Substitutions in a minibinder against a DUF4440 domain-containing protein

The target was a DUF4440 domain-containing protein from Pseudomonadaceae: MRILLLLLISLSLGACGPSSPDARLNQALEQLQEGIESRDREQVTELLHPQFSAQDQYDNAWAERTLRLMFLQNQRIGVLVSSQTTTIDPAYPERAETTARVTLAGAERFLPNSAGQYDIRLFWLDEDGHWLLRDIDWQRVR

The starting design was a minibinder of 77 residues: MSRPEMKNYLKGKLSETRAEYEKVKGNVSPEMRADLEEKMRDAEELIEDVEIMPPDEAKFMANGVAEFLADLLRVMQ

The site was a largely helical surface where the target's arginines R41, R65 and R68 lay alongside its hydrophobic W62, L69 and L72. From binder helix 2, D42 formed salt bridges with target R41 and R68, E45 and L46 lay against target R68, and K39 touched target L72. M53, in a binder loop, rested on target R65. From binder helix 3, E57 met target W62 and R65, F60 and M61 covered target L69, and F68 reached target L72.

All structures, and every gain, loss or preservation of binding, were computed rather than measured. Each candidate was compared with the parent sequence, the best design up to that point, and its substitutions were carried forward only if it did better. Residues belong to the binder unless identified as the target's.

The F68M variant's predicted affinity for the target decreased. Both phenylalanine and methionine at this helix 3 position touched target L72, but a flexible chain probably covered the leucine less well than a broad, rigid ring. Elsewhere, D42 lost its salt bridge to target R41, and K39 no longer lay near the like charge of target R39.

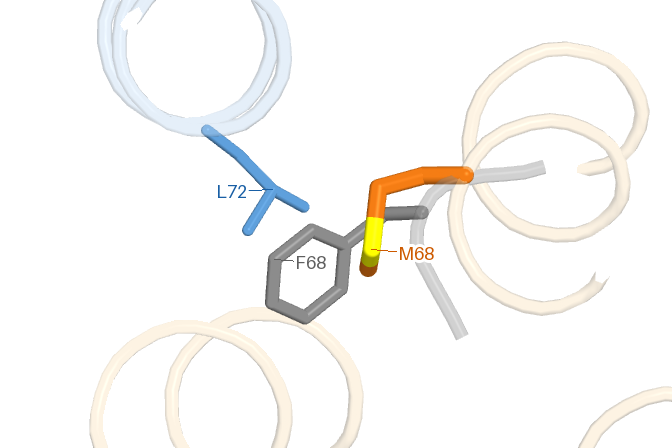
F68M beside target L72, with the old side chain in gray, the new one in orange and the target residue in blue. The close-ups each come from a single predicted structure, whose polar contacts are dashed; the description keeps to bonds found in a majority of the models.

D49S was evaluated for its effect on binding, and the prediction was neutral. The aspartate in helix 2 only grazed target R65, as did the serine. Although it lay near an arginine, its negative charge apparently contributed little.

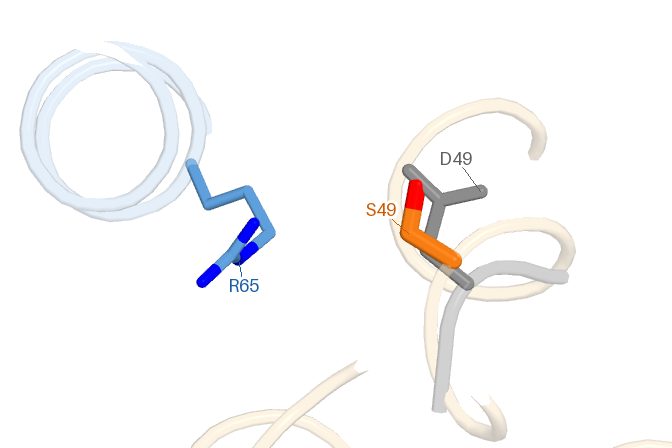
D49S with target R65.

For M32R, the model expected binding to rise, and this candidate became the parent sequence. Neither methionine nor arginine at this helix 2 position made a lasting contact with the target, so the contacts did not explain the gain.

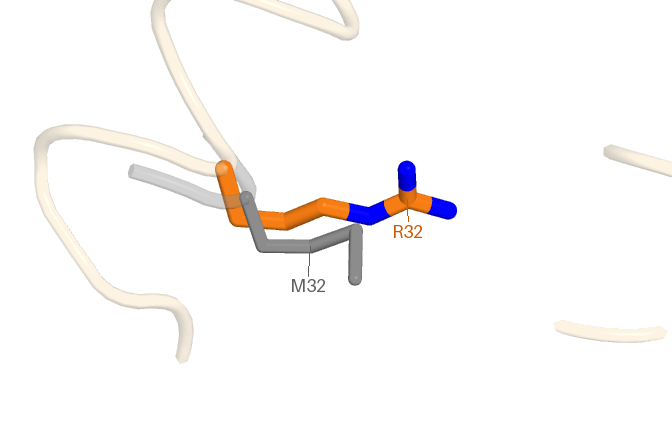
M32R, with no target residue near enough to draw.

Next to the parent sequence, the E57D variant was predicted to bind far worse. Glutamate had lain against target W62 while forming a salt bridge with target R65. Aspartate, one methylene shorter, kept the bridge but rested on that arginine and left the tryptophan. D49 gained a bridge to target R68, whereas D42 lost its bridges and E45 its packing on that residue. Reach therefore seemed to matter even when charge was conserved.

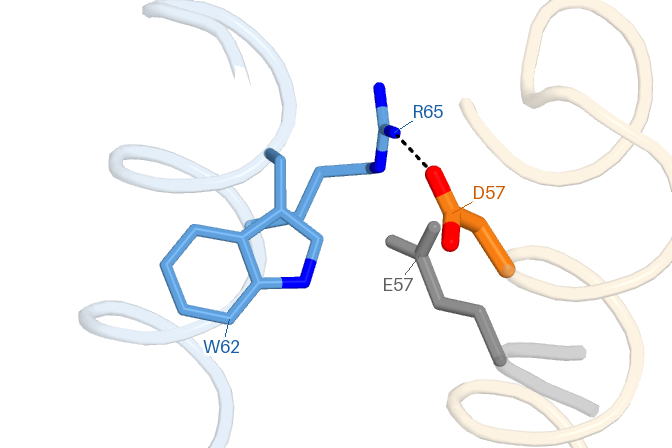
E57D with target W62 and R65.

In the model, the K39I variant seemed to bind less strongly than the parent sequence. Isoleucine removed a positive charge near target R39, but it also traded lysine's contact with target L72 for one with target Q75. The polar contacts rearranged, with D42 losing its salt bridges and D49 pairing with target R68. These changes may have cost more than relief from repulsion returned.

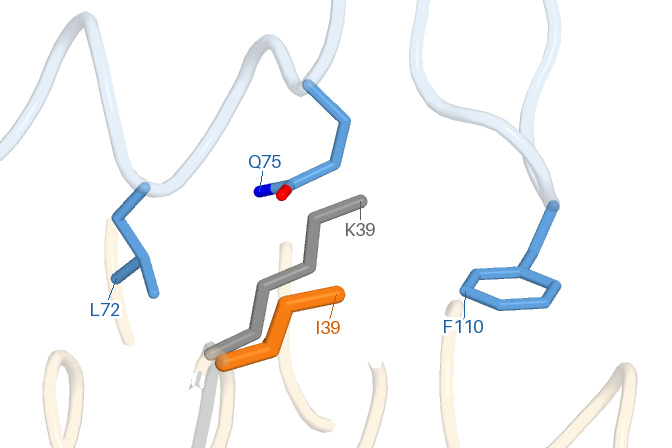
K39I with target L72, Q75 and F110, the old binder superimposed on the new pose.

The L72I variant's computed affinity was maintained. The binder's own L72, in helix 3, had no persistent contact with the target, and neither did isoleucine. An exchange of similar hydrophobic residues was apparently tolerated there.

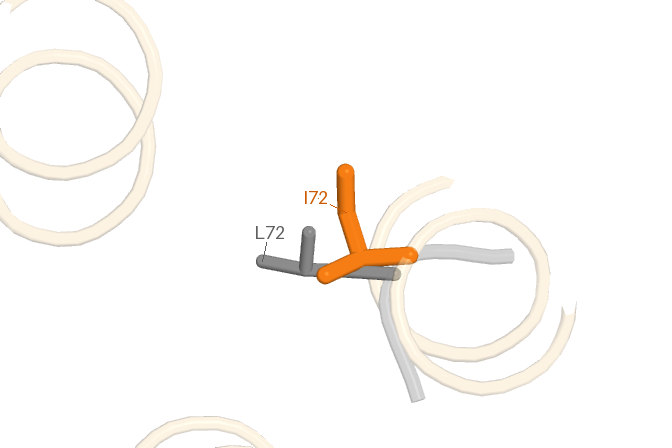
Binder substitution L72I, with no target residue within drawing range.

When L46K was evaluated, the predicted effect on binding was strongly unfavorable. Leucine had nestled among target R65, R68 and L69. With lysine, the binder adopted a different pose, in which the new residue paired with target E37 and touched target G78 and L80. A positive charge was probably unwelcome between arginines, whose aliphatic stems had offered leucine a nonpolar surface.

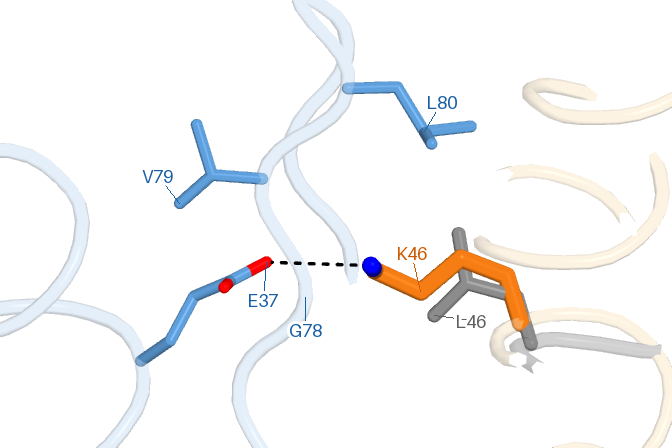
L46K with target E37, G78, V79 and L80, the old binder superimposed on the new pose.

For G64W, the model expected binding to fall sharply. Glycine in helix 3 had just brushed target L69 and Q73, and with tryptophan the binder could no longer be placed reliably. The likely reason was crowding, since glycine permits a close approach that a bulky indole ring would block.

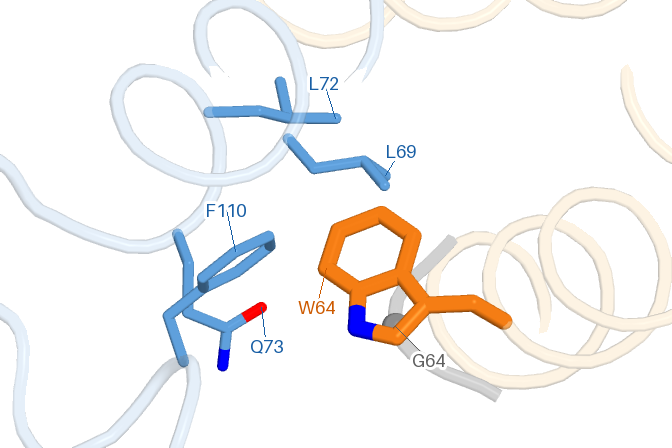
G64W with target L69, L72, Q73 and F110.

Compared with the parent sequence, the E45I variant bound better in the prediction, and the substitution was kept alongside M32R. In the parent, glutamate both lay against target R68 and formed a salt bridge with it. Isoleucine retained only the packing. This suggested that covering the arginine's hydrocarbon portion was worth more here than pairing with its charge, as exposed salt bridges must compete with water.

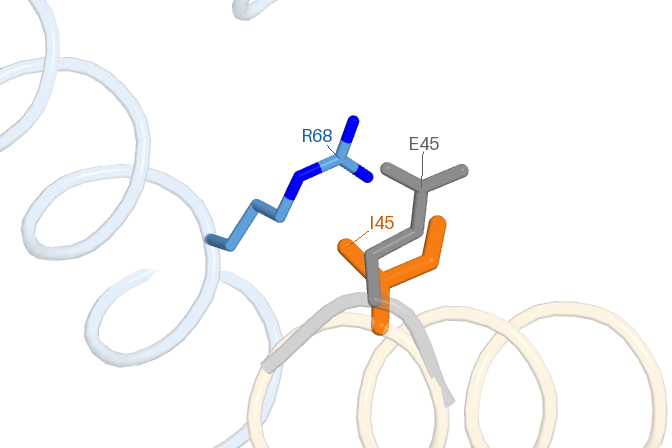
E45I with target R68.

The candidate combining M53E, F60M and L72Q appeared, by computation, to bind less strongly than the parent sequence. E53 kept methionine's contact with target R65 and added a salt bridge, while E57 lost its own bridge to that arginine. M60 scarcely reached target L69, which phenylalanine had covered, and binder position 72 remained out of contact. New bridges from D35 to target R39 and from E67 to target R109 did not compensate. Thinner hydrophobic packing was a plausible cause, but no substitution was isolated.

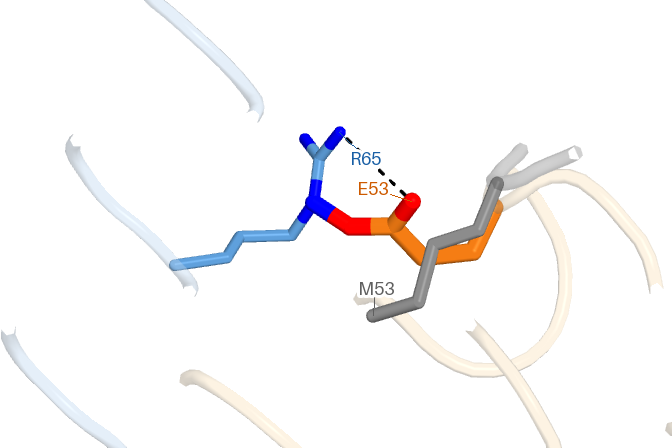
M53E with target R65.

Predicted affinity decreased for the variant carrying A43W, F68M and V75W. In helix 2, W43 leaned on target L72, which alanine had hardly reached. M68 touched target Q73 as well as target L72, and position 75 in helix 3 stayed clear of the interface. The pose shifted, and although D42 gained packing, M61 came away from target R65 and L69. Added bulk may have displaced the binder, but F68M had already been unfavorable alone.

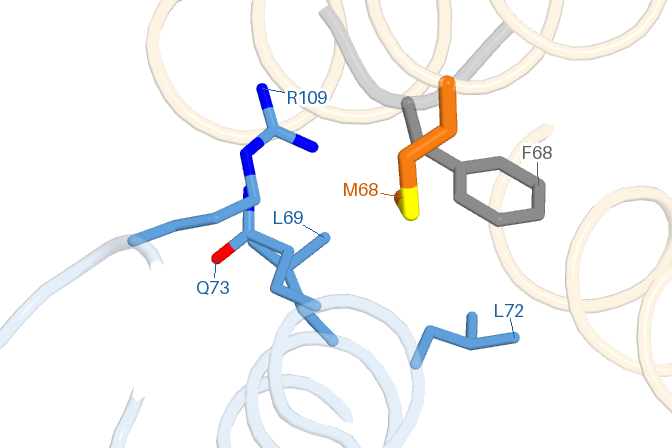
F68M with target L69, L72, Q73 and R109.

D49Q was assessed for its effect on binding, and the computed verdict was neutral. Aspartate rested on target R65 in this parent, and glutamine did likewise. Together with D49S, this suggested that position 49 did not need a negative charge.

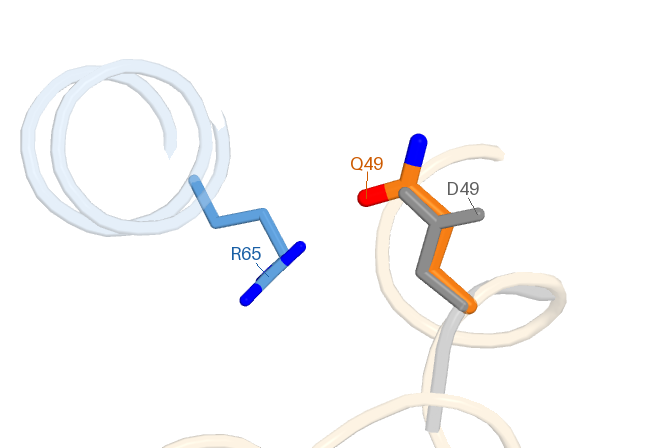
D49Q with target R65.

For E57Q, the model expected binding to hold. Glutamine gave up the salt bridge to target R65 but, being as long as glutamate, stayed against target W62. Set beside E57D, this implied that reaching the tryptophan mattered more than carrying the charge. However, D49 took over the pairing with target R65 and may have masked a loss.

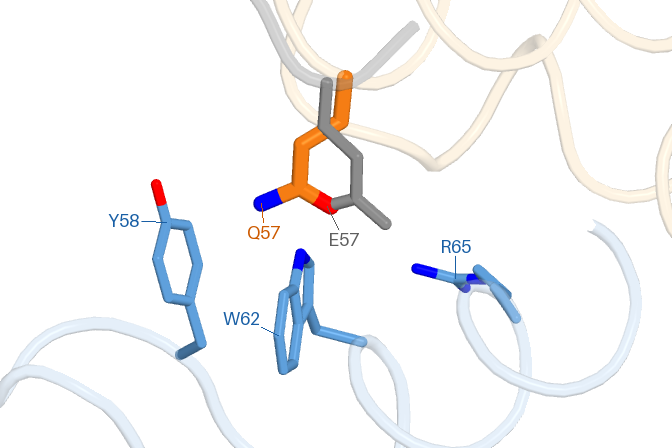
E57Q with target Y58, W62 and R65.

Next to the parent sequence, the E67Q variant was modelled as binding about equally well. Glutamate in helix 3 had only skimmed target Q73, and glutamine made no regular contact, as suited a peripheral position. A salt bridge appeared between D35 and target R39 without evident benefit.

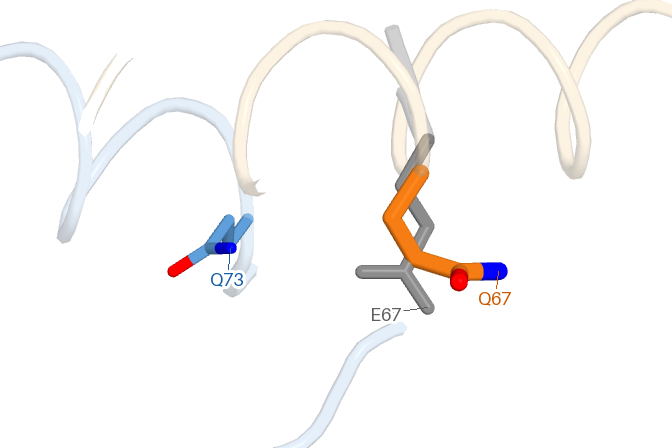
E67Q with target Q73.

The candidate with M53E, E57K and V65L seemed, in the prediction, to bind far less strongly than the parent sequence. E53 again added a salt bridge to target R65, and L65 in helix 3 settled on target L69, which valine had only brushed. K57, however, left target W62 and R65 for target Y58. Charge reversal beside an arginine and loss of the tryptophan contact fitted the earlier results at position 57, although the three effects could not be separated.

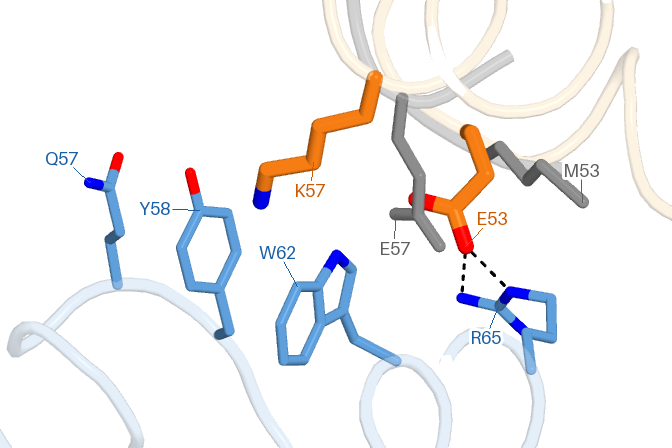
E57K and M53E with target Q57, Y58, W62 and R65.

With R32M, L46V and F68V together, computed affinity decreased. R32M undid an earlier gain at a position still out of contact. The shorter V46 kept target R68 but lost target R65 and L69, while V68 kept target L72 and added target Q73. Smaller side chains may have filled the interface less completely, though the reversion could also have accounted for the decline.

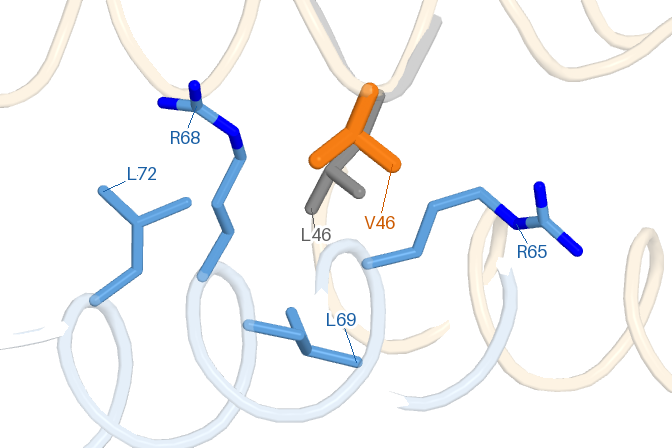
L46V with target R65, R68, L69 and L72.

T17V, K23R and E38A were evaluated together, and the predicted effect on binding was favorable, so all three were kept. Positions 17 and 23 in helix 1 and position 38 in helix 2 had no sustained target contact before or after. D42 gained packing against target R68. An indirect effect on the fold was possible, since alanine favors helices, but the contacts did not establish a cause or single out a substitution.

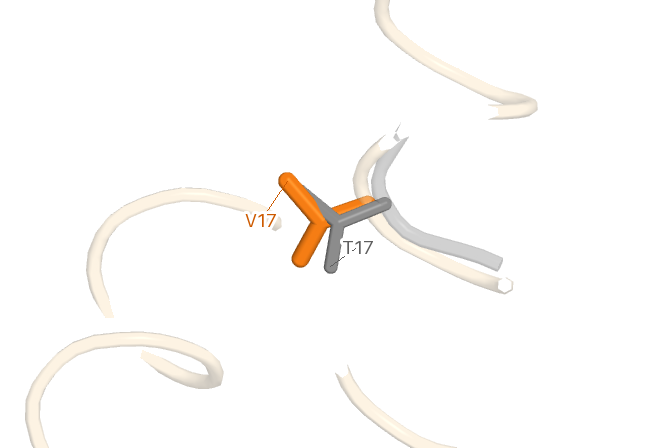
T17V, with no target residue close enough to show.

The best design overall carried T17V, K23R, M32R, E38A and E45I: MSRPEMKNYLKGKLSEVRAEYERVKGNVSPERRADLEAKMRDAEILIEDVEIMPPDEAKFMANGVAEFLADLLRVMQ

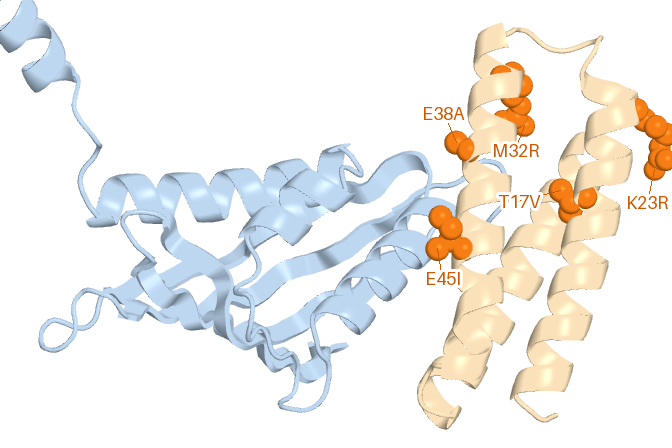
The whole final complex, with the target in pale blue, the binder in pale orange and the side chains that differ from the start as orange spheres.

This design was predicted to bind far better than the starting one, and its interface was modelled with confidence. Of its substitutions, only E45I touched the target, so positions outside the interface also deserved attention.

The predictions favored a binder that laid nonpolar side chains over the target's leucines and arginine stems, with a few charge pairs alongside. On helix 2, this meant leucine at 46 among target R65, R68 and L69, isoleucine at 45 against target R68, and lysine at 39, which in the final model touched target L72 and hydrogen-bonded to target Q75. On helix 3, it meant glutamate or glutamine at 57, long enough to reach target W62, and phenylalanine at 68 over target L72. M53 on target R65 and F60 on target L69 were changed only in combinations, so their requirements were less certain. D42, paired with target R68, and M61, across target R65, T66 and L69, also carried the interface but were never substituted. The predictions argued most strongly against a positive charge at 46, a shortened side chain at 57 and a bulky residue at 64.